The target was an HTH hxlR-type domain-containing protein from Streptomyces.

Target sequence: MLALPAAQVARALTVLSHPGLIRLVTDIDDNGPLHRRLLGRTFSDLPRHQVRSALDIARAHQLLRAGHRSEPCYALTTRGTDLADVYDTLARWARAQQAPASASDFLTRVQHTLALLRHDLVVSTATDNTAGPPQAPHAVEGPLLPDADEAPSLHRPREAVSAWLSANSSVLVGSTRRSSAAARGESIR

Starting binder: GIREIIRLLKRVLEETGDPTIVKEVAENYGLEDTKEYRQFEFILRTEPPEERVRKARELFERLLQ

This is the structural model for those sequences.
């Protein structure tokens, strides 16, 4: 599986941008397993349906597992821990760019970087089919934005996301209607 | 660096006893995207009011080791 279709990558980027998912994965990575009875207090600042959706997404994509019956906690799987590292990479990259603003919280920086990756995916797909990369917006046009060689490079964010998606493609690729019902733990890779 | 700011946050906590003031100071220093800020904010969300000062002090002490 060398590369995913662009449409599937775009859908995966949208799923990874879910604010409840980012919060859930990051909070557990930062603070350790989260006891089920603390969910409401931990995420009292979020709508309950958003927390439910994040849990459904995380379970469907094997990012989270329920703990033992003697410790009813949510814990990250290896895939979830690796995703938390991806989110950290995206936020660090955005901080270095002061993007979207010099003062931004973690969620905002992660979502901003993912939005740039989605936009870059659309532009890259379009330029593959057109003659005129120099006419691509701001690729070499001077002071409005750095040209493609001097623009803030998305290589690090793209590499981090691409590596994670490649290692976990069977999970996110099937993330349509069926993913919420089945943690297909049969993913071998 | 961030260690100097964490040292300031601990001092503000000790002087004011008010985690809300500490949160505002951290935000003014642009720390909202850091793991250290997220761990502090987690304490504010999950701990009862009477435990927040103690837990926050323990966090800052751990971060400064």
């Amino acid at each position: 599986m060398l590369a995913l279709p662009a449409a599937q990558v775009a859908r995966a980027l949208t799923v990874l941008s879910h604010p409840g998912l980012i919060r859930l994965v990051t909070d557990i990575d930062d603070n350790g397993p989260l006891h089920r009875r603390l969910l409401g207090r931990t995420f009292s600042d979020l709508p309950r349906h958003q927390v439910r959706s994040a849990l459904d997404i995380a379970r469907a994509h094997q990012l989270l597992r329920a703990g033992h019956r003697s410790e009813p906690c949510y814990a990250l799987t290896t895939r979830g821990t690796d995703l938390a590292d991806v989110y950290d990479t995206l936020a660090r990259w955005a901080r270095a760019q002061q993007a979207p603003a010099s003062a931004s919280d973690f969620l905002t920086r992660v979502q901003h970087t993912l939005a740039l990756l989605r936009h870059d995916l659309v532009v890259s797909t379009a330029t593959d089919n057109t003659a005129g990369p120099p006419q691509a917006p701001h690729a070499v046009e001077g002071p409005l934005l750095p040209d493609a060689d001097e623009a803030p490079s998305l290589h690090r964010p793209r590499e981090a996301v691409s590596a994670w998606l490649s290692a976990n493609s069977s999970v996110l690729v099937g993330s349509t209607r069926r993913s919420s019902a089945a943690a297909r733990g049969e993913s071998i890779r | 660096g961030i260690r100097e700011i964490i040292r300031l946050l601990k001092r503000v906590l000790e002087e004011t006893g008010d985690p809300t003031i500490v949160k505002e100071v951290a935000e003014n220093y642009g720390l909202e995207d850091t793991k250290e800020y997220r761990q502090f904010e987690f304490i504010l969300r999950t701990e009862p009011p009477e435990e927040r000062v103690r837990k926050a002090r323990e966090l800052f002490e751990r971060l400064l080791q």

All structures, and every call on whether binding rose, fell or held, were computed rather than measured.

## Variant 1

Checked in silico, Arg38Tyr looked like a large downgrade from the starting binder. Arg38, on the binder's third helix, had lain against target Thr26 and Phe106 and formed salt bridges with target Asp30 and Asp88. With tyrosine, no reliable complex emerged, probably because a neutral ring cannot balance those carboxylates.

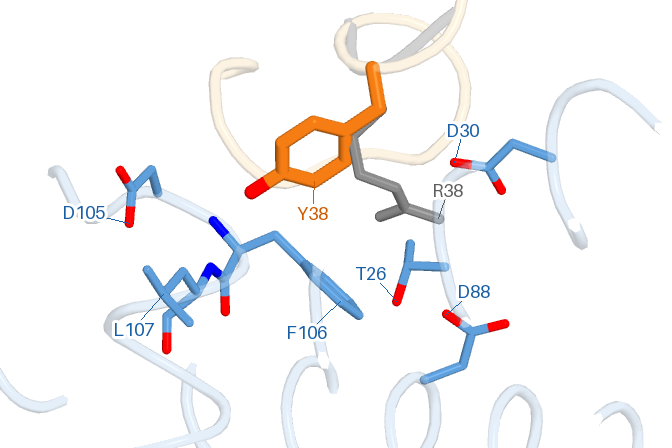
Arg38Tyr overlaid on the earlier pose near target Asp30, Asp88 and Phe106, with the old side chain gray, the new one orange and target residues blue. Dashes in these pictures mark polar contacts in a single prediction; the text follows the consensus of the predictions, so the two can differ.

## Variant 2

With Leu31Val, Lys35Ile, Arg38Gln and Phe42Val, predicted affinity fell far below the incumbent's. Leu31, in a loop, had only grazed target Arg95. On helix 3, Lys35 had rested on target Asp30, and Phe42 on target Asn31 and Thr42. The binder could no longer be placed with confidence. Losing Arg38's charge was a likely cause, though shrinking Phe42 may also have hurt.

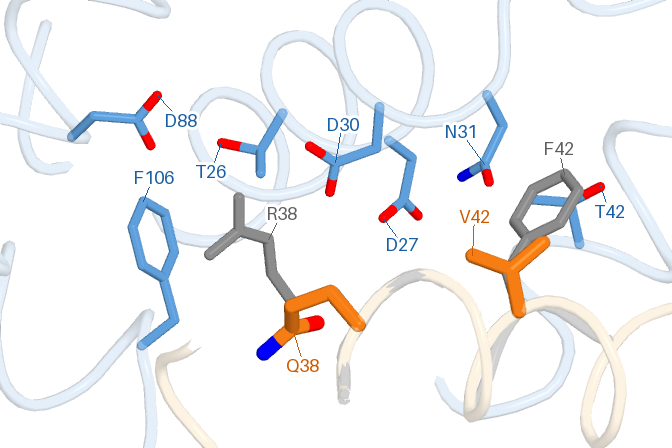
Arg38Gln and Phe42Val overlaid on the earlier pose near target Asp30, Asn31, Thr42 and Asp88.

## Variant 3

The variant carrying Arg7Glu, Glu24Lys, Glu32Gln and Glu41Met was predicted to engage the target more strongly, and became the incumbent. Positions 7, 24 and 41, on helices 1, 2 and 3, made no lasting target contact before or after. Loop residue 32 stayed against target Asp105, where a neutral amide may have relieved repulsion between acids.

Elsewhere, binder Phe42 gained contact with target Leu34. Binder Arg45 traded its salt bridge to target Asp27 for one to target Asp45, and lost its hydrogen bond to the backbone of target Thr42. No single swap could be credited.

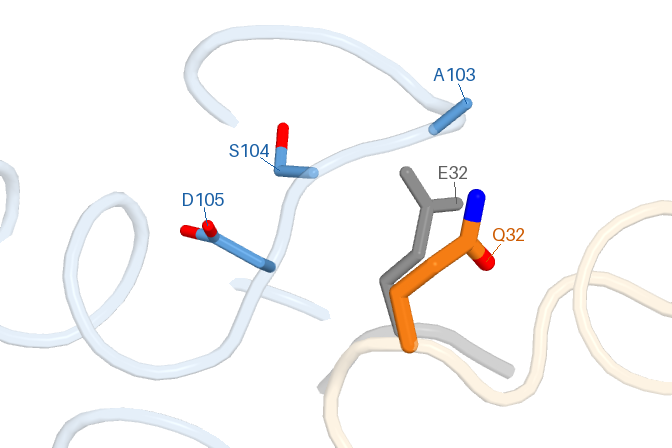
Glu32Gln beside target Ala103, Ser104 and Asp105.

## Variant 4

In silico, Lys35Arg with Arg38Ala looked like a major step down, and the pose became uncertain. Position 35, previously against target Asp30, kept its positive charge, but alanine at 38 had neither the charge nor the reach for target Asp30 and Asp88. An arginine one helical turn away apparently could not stand in.

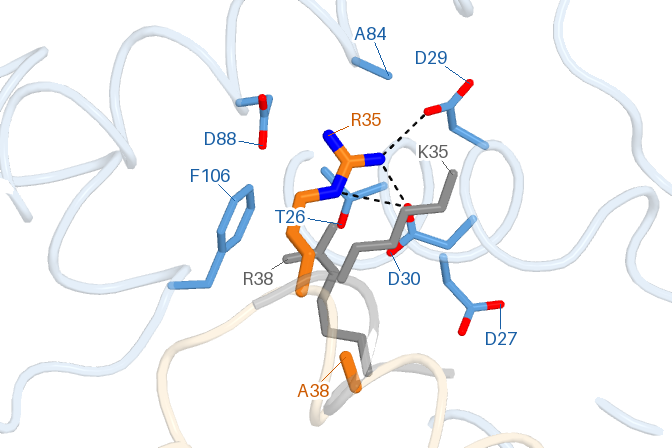
Arg38Ala and Lys35Arg near target Thr26, Asp30, Asp88 and Phe106.

## Variant 5

Gly30Glu, Gln32Trp, Asp33Met and Phe42Thr sharply decreased computed affinity, leaving no dependable pose. In the binder's loop, Gly30 had brushed target Arg95, Gln32 had touched target Asp105, and Asp33 had formed salt bridges with target Arg95 and Arg109. Methionine cannot pair with those arginines, and threonine offers less surface than Phe42 had laid against target Asn31, Leu34 and Thr42. Either loss could have contributed.

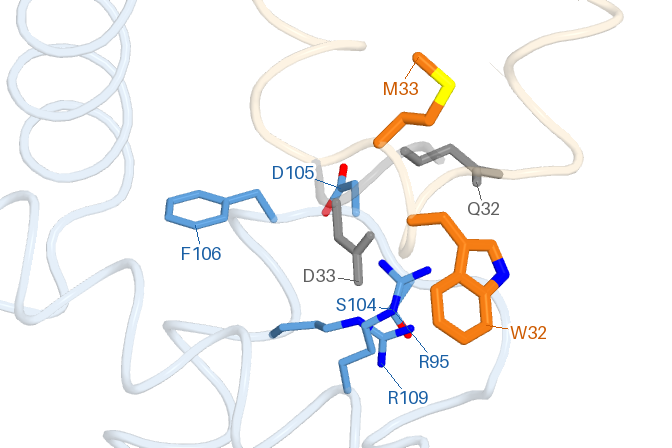
Asp33Met and Gln32Trp overlaid on the earlier pose near target Arg95, Asp105 and Arg109.

## Variant 6

The Lys35Leu and Arg38Pro variant was modelled as binding far less strongly than the incumbent, with no trustworthy placement. It removed the positive charges facing target Asp30, along with the bridge to target Asp88. Proline, lacking a backbone NH, may also have distorted helix 3.

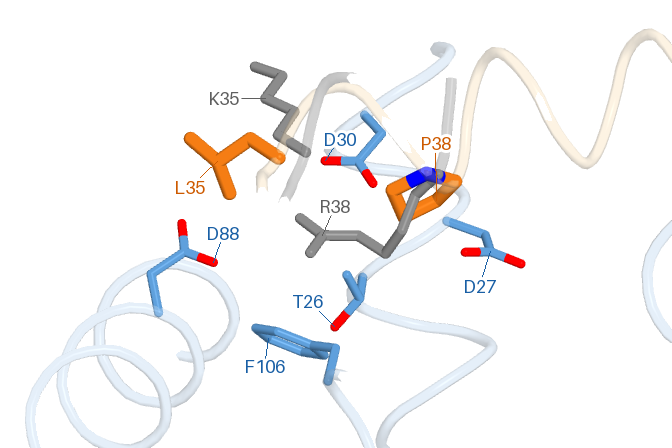
Arg38Pro and Lys35Leu overlaid on the earlier pose near target Asp30 and Asp88.

## Variant 7

Checked computationally, Gly1Ser with Arg3Glu looked like an upgrade, and both were carried forward. These positions, at the binder's N-terminus and early in helix 1, had no stable target contact in either form, so contacts did not explain the gain. Serine and glutamate often suit the start of a helix and may have steadied the fold.

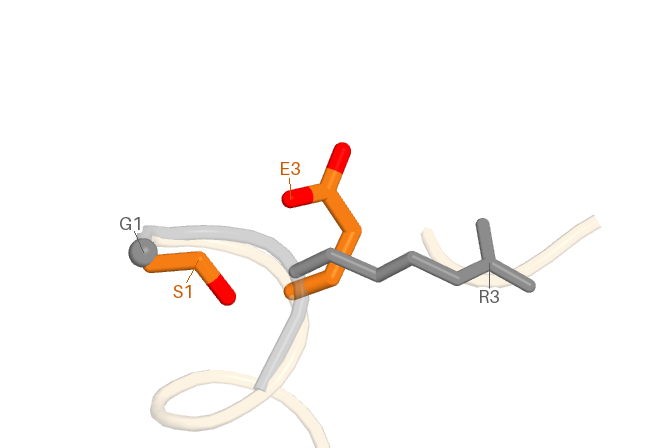
Gly1Ser and Arg3Glu, with no target residue close enough to draw.

## Variant 8

With Gln39Ile and Arg45Asp on helix 3, predicted affinity dropped steeply and the pose was unresolved. Gln39 had hydrogen-bonded to the backbone of target Asp30, which isoleucine's side chain cannot do. Arg45 had lain against target Thr42 and paired with target Asp45, despite the like charge of target Arg23 nearby. Reversing its charge plausibly turned that pairing into repulsion, though the swaps were not separated.

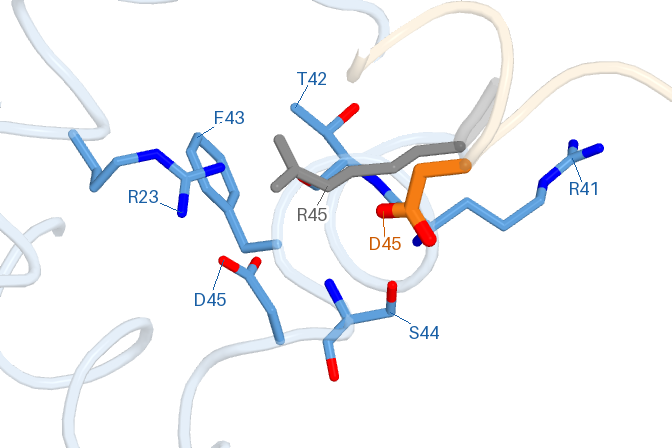
Arg45Asp overlaid on the earlier pose near target Arg23, Thr42 and Asp45.

## Variant 9

The Gln32Tyr variant was expected to engage the target less strongly than the incumbent. Tyrosine kept the loop's contact with target Asp105 and added one with target Ala103. The extra contact brought no benefit, perhaps because a bulky ring suited this polar spot less than a flexible amide.

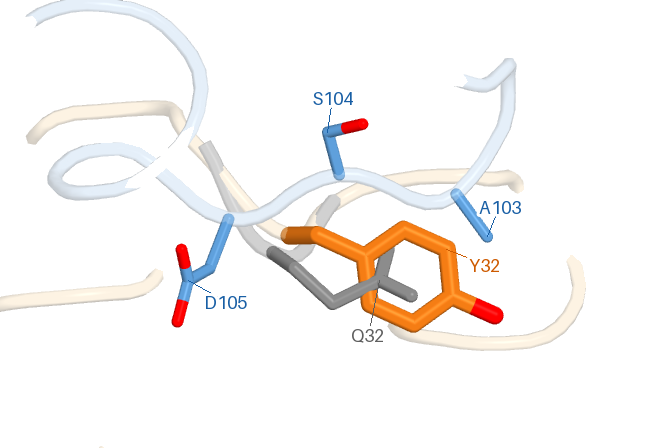
Gln32Tyr beside target Ala103, Ser104 and Asp105.

## Variant 10

In silico, Phe42Leu with Arg45Asn looked like a severe downgrade, and no convincing complex formed. Leucine kept hydrophobic character but lacked the flat ring that had met target Asn31, Leu34 and Thr42. Asparagine, short and neutral, could not replace the salt bridge to target Asp45. Either or both may have mattered.

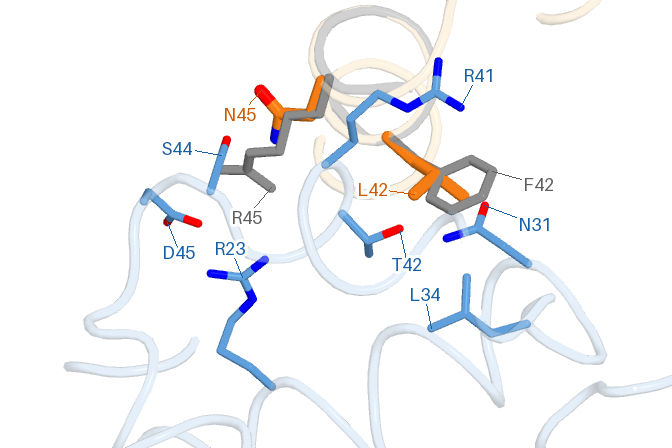
Arg45Asn and Phe42Leu overlaid on the earlier pose near target Asn31, Leu34, Thr42 and Asp45.

## Variant 11

Arg38Tyr with Arg45Lys put computed affinity far below the incumbent's, with the binder's position in doubt. Lysine preserved the charge that had faced target Asp45, but tyrosine again gave up the bridges to target Asp30 and Asp88. Since Arg38Tyr alone had been very damaging, this said little about lysine at 45.

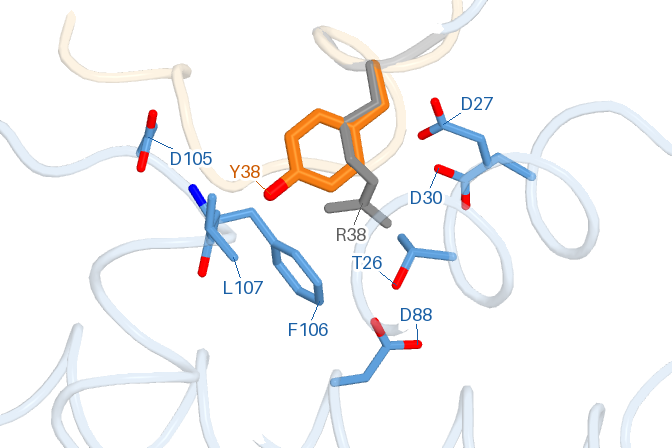
Arg38Tyr overlaid on the earlier pose near target Thr26, Asp30, Asp88 and Phe106.

## Variant 12

The variant with Gln32Phe, Lys35Gln, Arg38Phe and Arg45Val was predicted to bind much less strongly and had no credible pose. It put a ring where glutamine had met target Asp105, and stripped helix 3 of the positive charges facing target Asp30, Asp88 and Asp45. Hydrophobic bulk seemed a poor substitute for charge pairing.

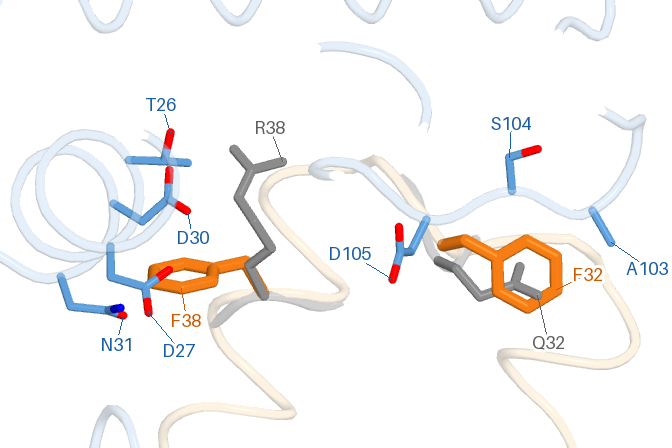
Arg38Phe and Gln32Phe overlaid on the earlier pose near target Thr26, Asp30 and Asp105.

## Variant 13

Checked in silico, Thr34Ala looked like an improvement, and it joined the incumbent. Thr34, in the loop just before helix 3, had only skimmed target Arg95, and alanine made no persistent contact. The gain therefore seemed indirect, possibly from letting the loop around Asp33 settle more comfortably.

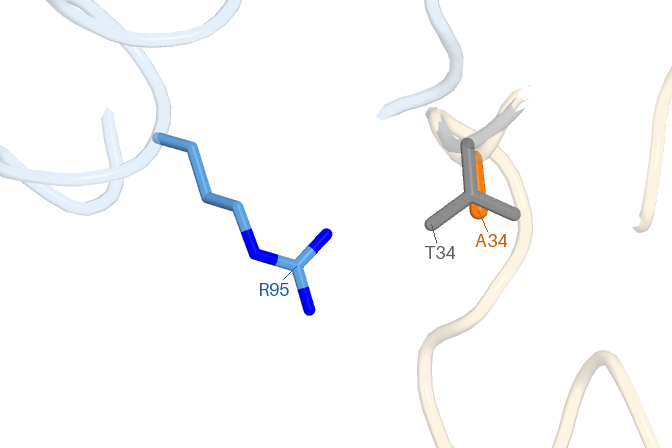
Thr34Ala near target Arg95.

## Variant 14

With Lys35Met and Arg38Lys, predicted affinity decreased greatly and the pose was unreliable. In this incumbent, Lys35 had touched target Asp30, while Arg38 had bridged to it and lain against target Thr26 and Phe106. Keeping a positive charge at 38 was not enough. Arginine's flat guanidinium group may have been needed, although losing Lys35 could also have been responsible.

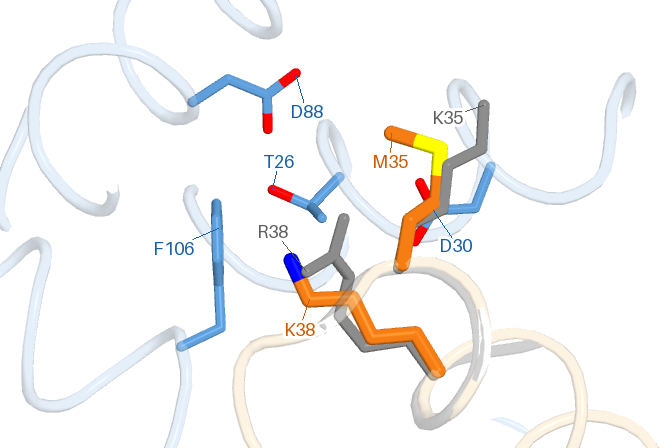
Arg38Lys and Lys35Met overlaid on the earlier pose near target Thr26, Asp30, Asp88 and Phe106.

## Variant 15

The Pro19Leu and Arg45Lys variant was modelled as engaging the target far less strongly than the incumbent. Yet Lys45 kept the salt bridge to target Asp45, remained near target Arg23, and added packing against target Thr42 and a hydrogen bond to its backbone. Position 19, on helix 2, had no regular target contact either way. The contacts did not account for the drop.

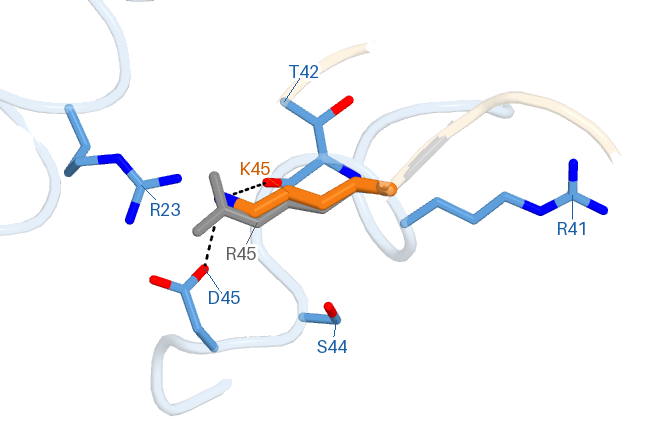
Arg45Lys near target Arg23, Thr42 and Asp45.

## Variant 16

In silico, Gly17Lys, Pro19Leu, Ala26Met and Gln32Glu together looked like a downgrade. Loop position 17 and helix 2 positions 19 and 26 stayed clear of the interface. Residue 32 still touched target Asp105, but was again acid against acid. That repulsion would fit Variant 3, though replacing the glycine and proline could also have disturbed the fold.

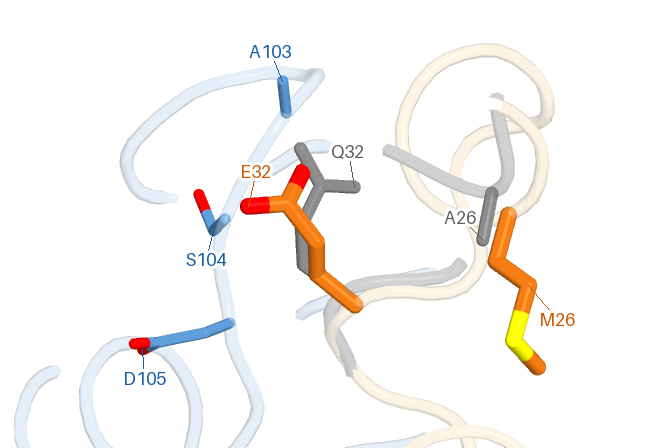
Gln32Glu and Ala26Met, with target Ala103, Ser104 and Asp105.

## Variant 17

With Ile21Leu and Leu63Ala, predicted affinity increased relative to the incumbent, and both swaps were kept. Neither position, on helices 2 and 4 respectively, held a target contact before or after. Any benefit presumably arose within the binder, since leucine and alanine both favor helices.

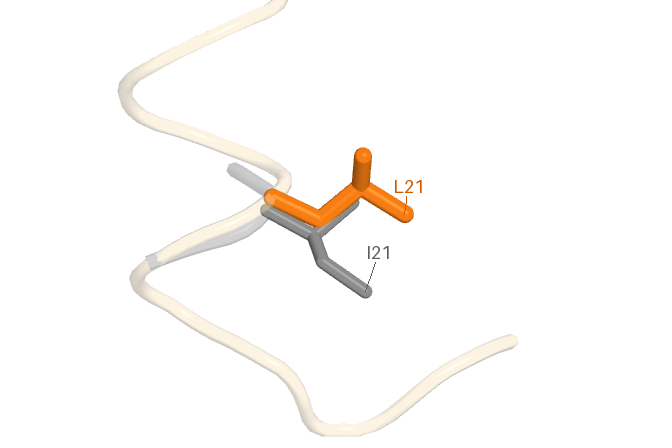
Ile21Leu, with no target residue near enough to draw.

## What the target wanted

Variant 17 was the best design overall, with a confidently modelled interface and predicted binding far better than the start. It carried Gly1Ser, Arg3Glu, Arg7Glu, Ile21Leu, Glu24Lys, Glu32Gln, Thr34Ala, Glu41Met and Leu63Ala.

Final binder: SIEEIIELLKRVLEETGDPTLVKKVAENYGLQDAKEYRQFMFILRTEPPEERVRKARELFERALQ

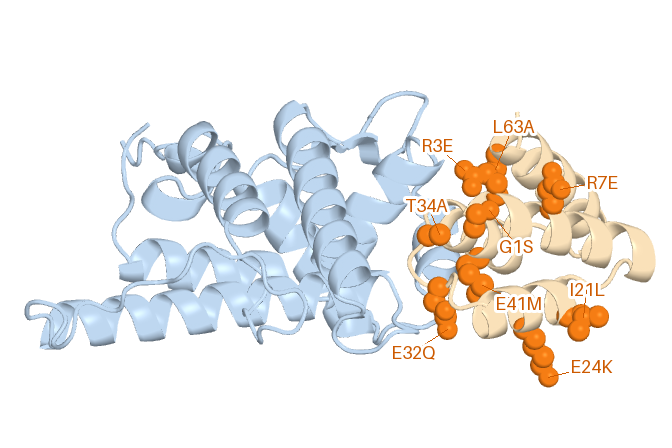
The final complex, with the target pale blue, the binder pale orange and side chains that differ from the start as orange spheres.

The predictions favored a charge-matched interface built on helix 3 and the loop before it. The clearest need was arginine at binder position 38, bridging target Asp30 and Asp88 while lying against target Thr26 and Phe106. Every variant that replaced it fared far worse, although only tyrosine was tried alone.

Other preferences rested on combined swaps. On helix 3, the predictions favored Lys35 and Gln39 at target Asp30, an aromatic Phe42 against target Asn31, Leu34 and Thr42, and Arg45 paired with target Asp45. Binder Thr46, never varied, touched target Thr42 and made a backbone hydrogen bond to target Arg41. In the loop, they favored an acidic Asp33 facing target Arg95 and Arg109.

Single swaps supported glutamine over tyrosine at 32, beside target Asp105, and alanine over threonine at 34. The changes to avoid were removing or reversing the paired charges, shrinking Phe42, and placing a ring or probably an acid at 32. Predicted gains came from keeping the central contacts while adjusting the interface's edge and the scaffold behind it.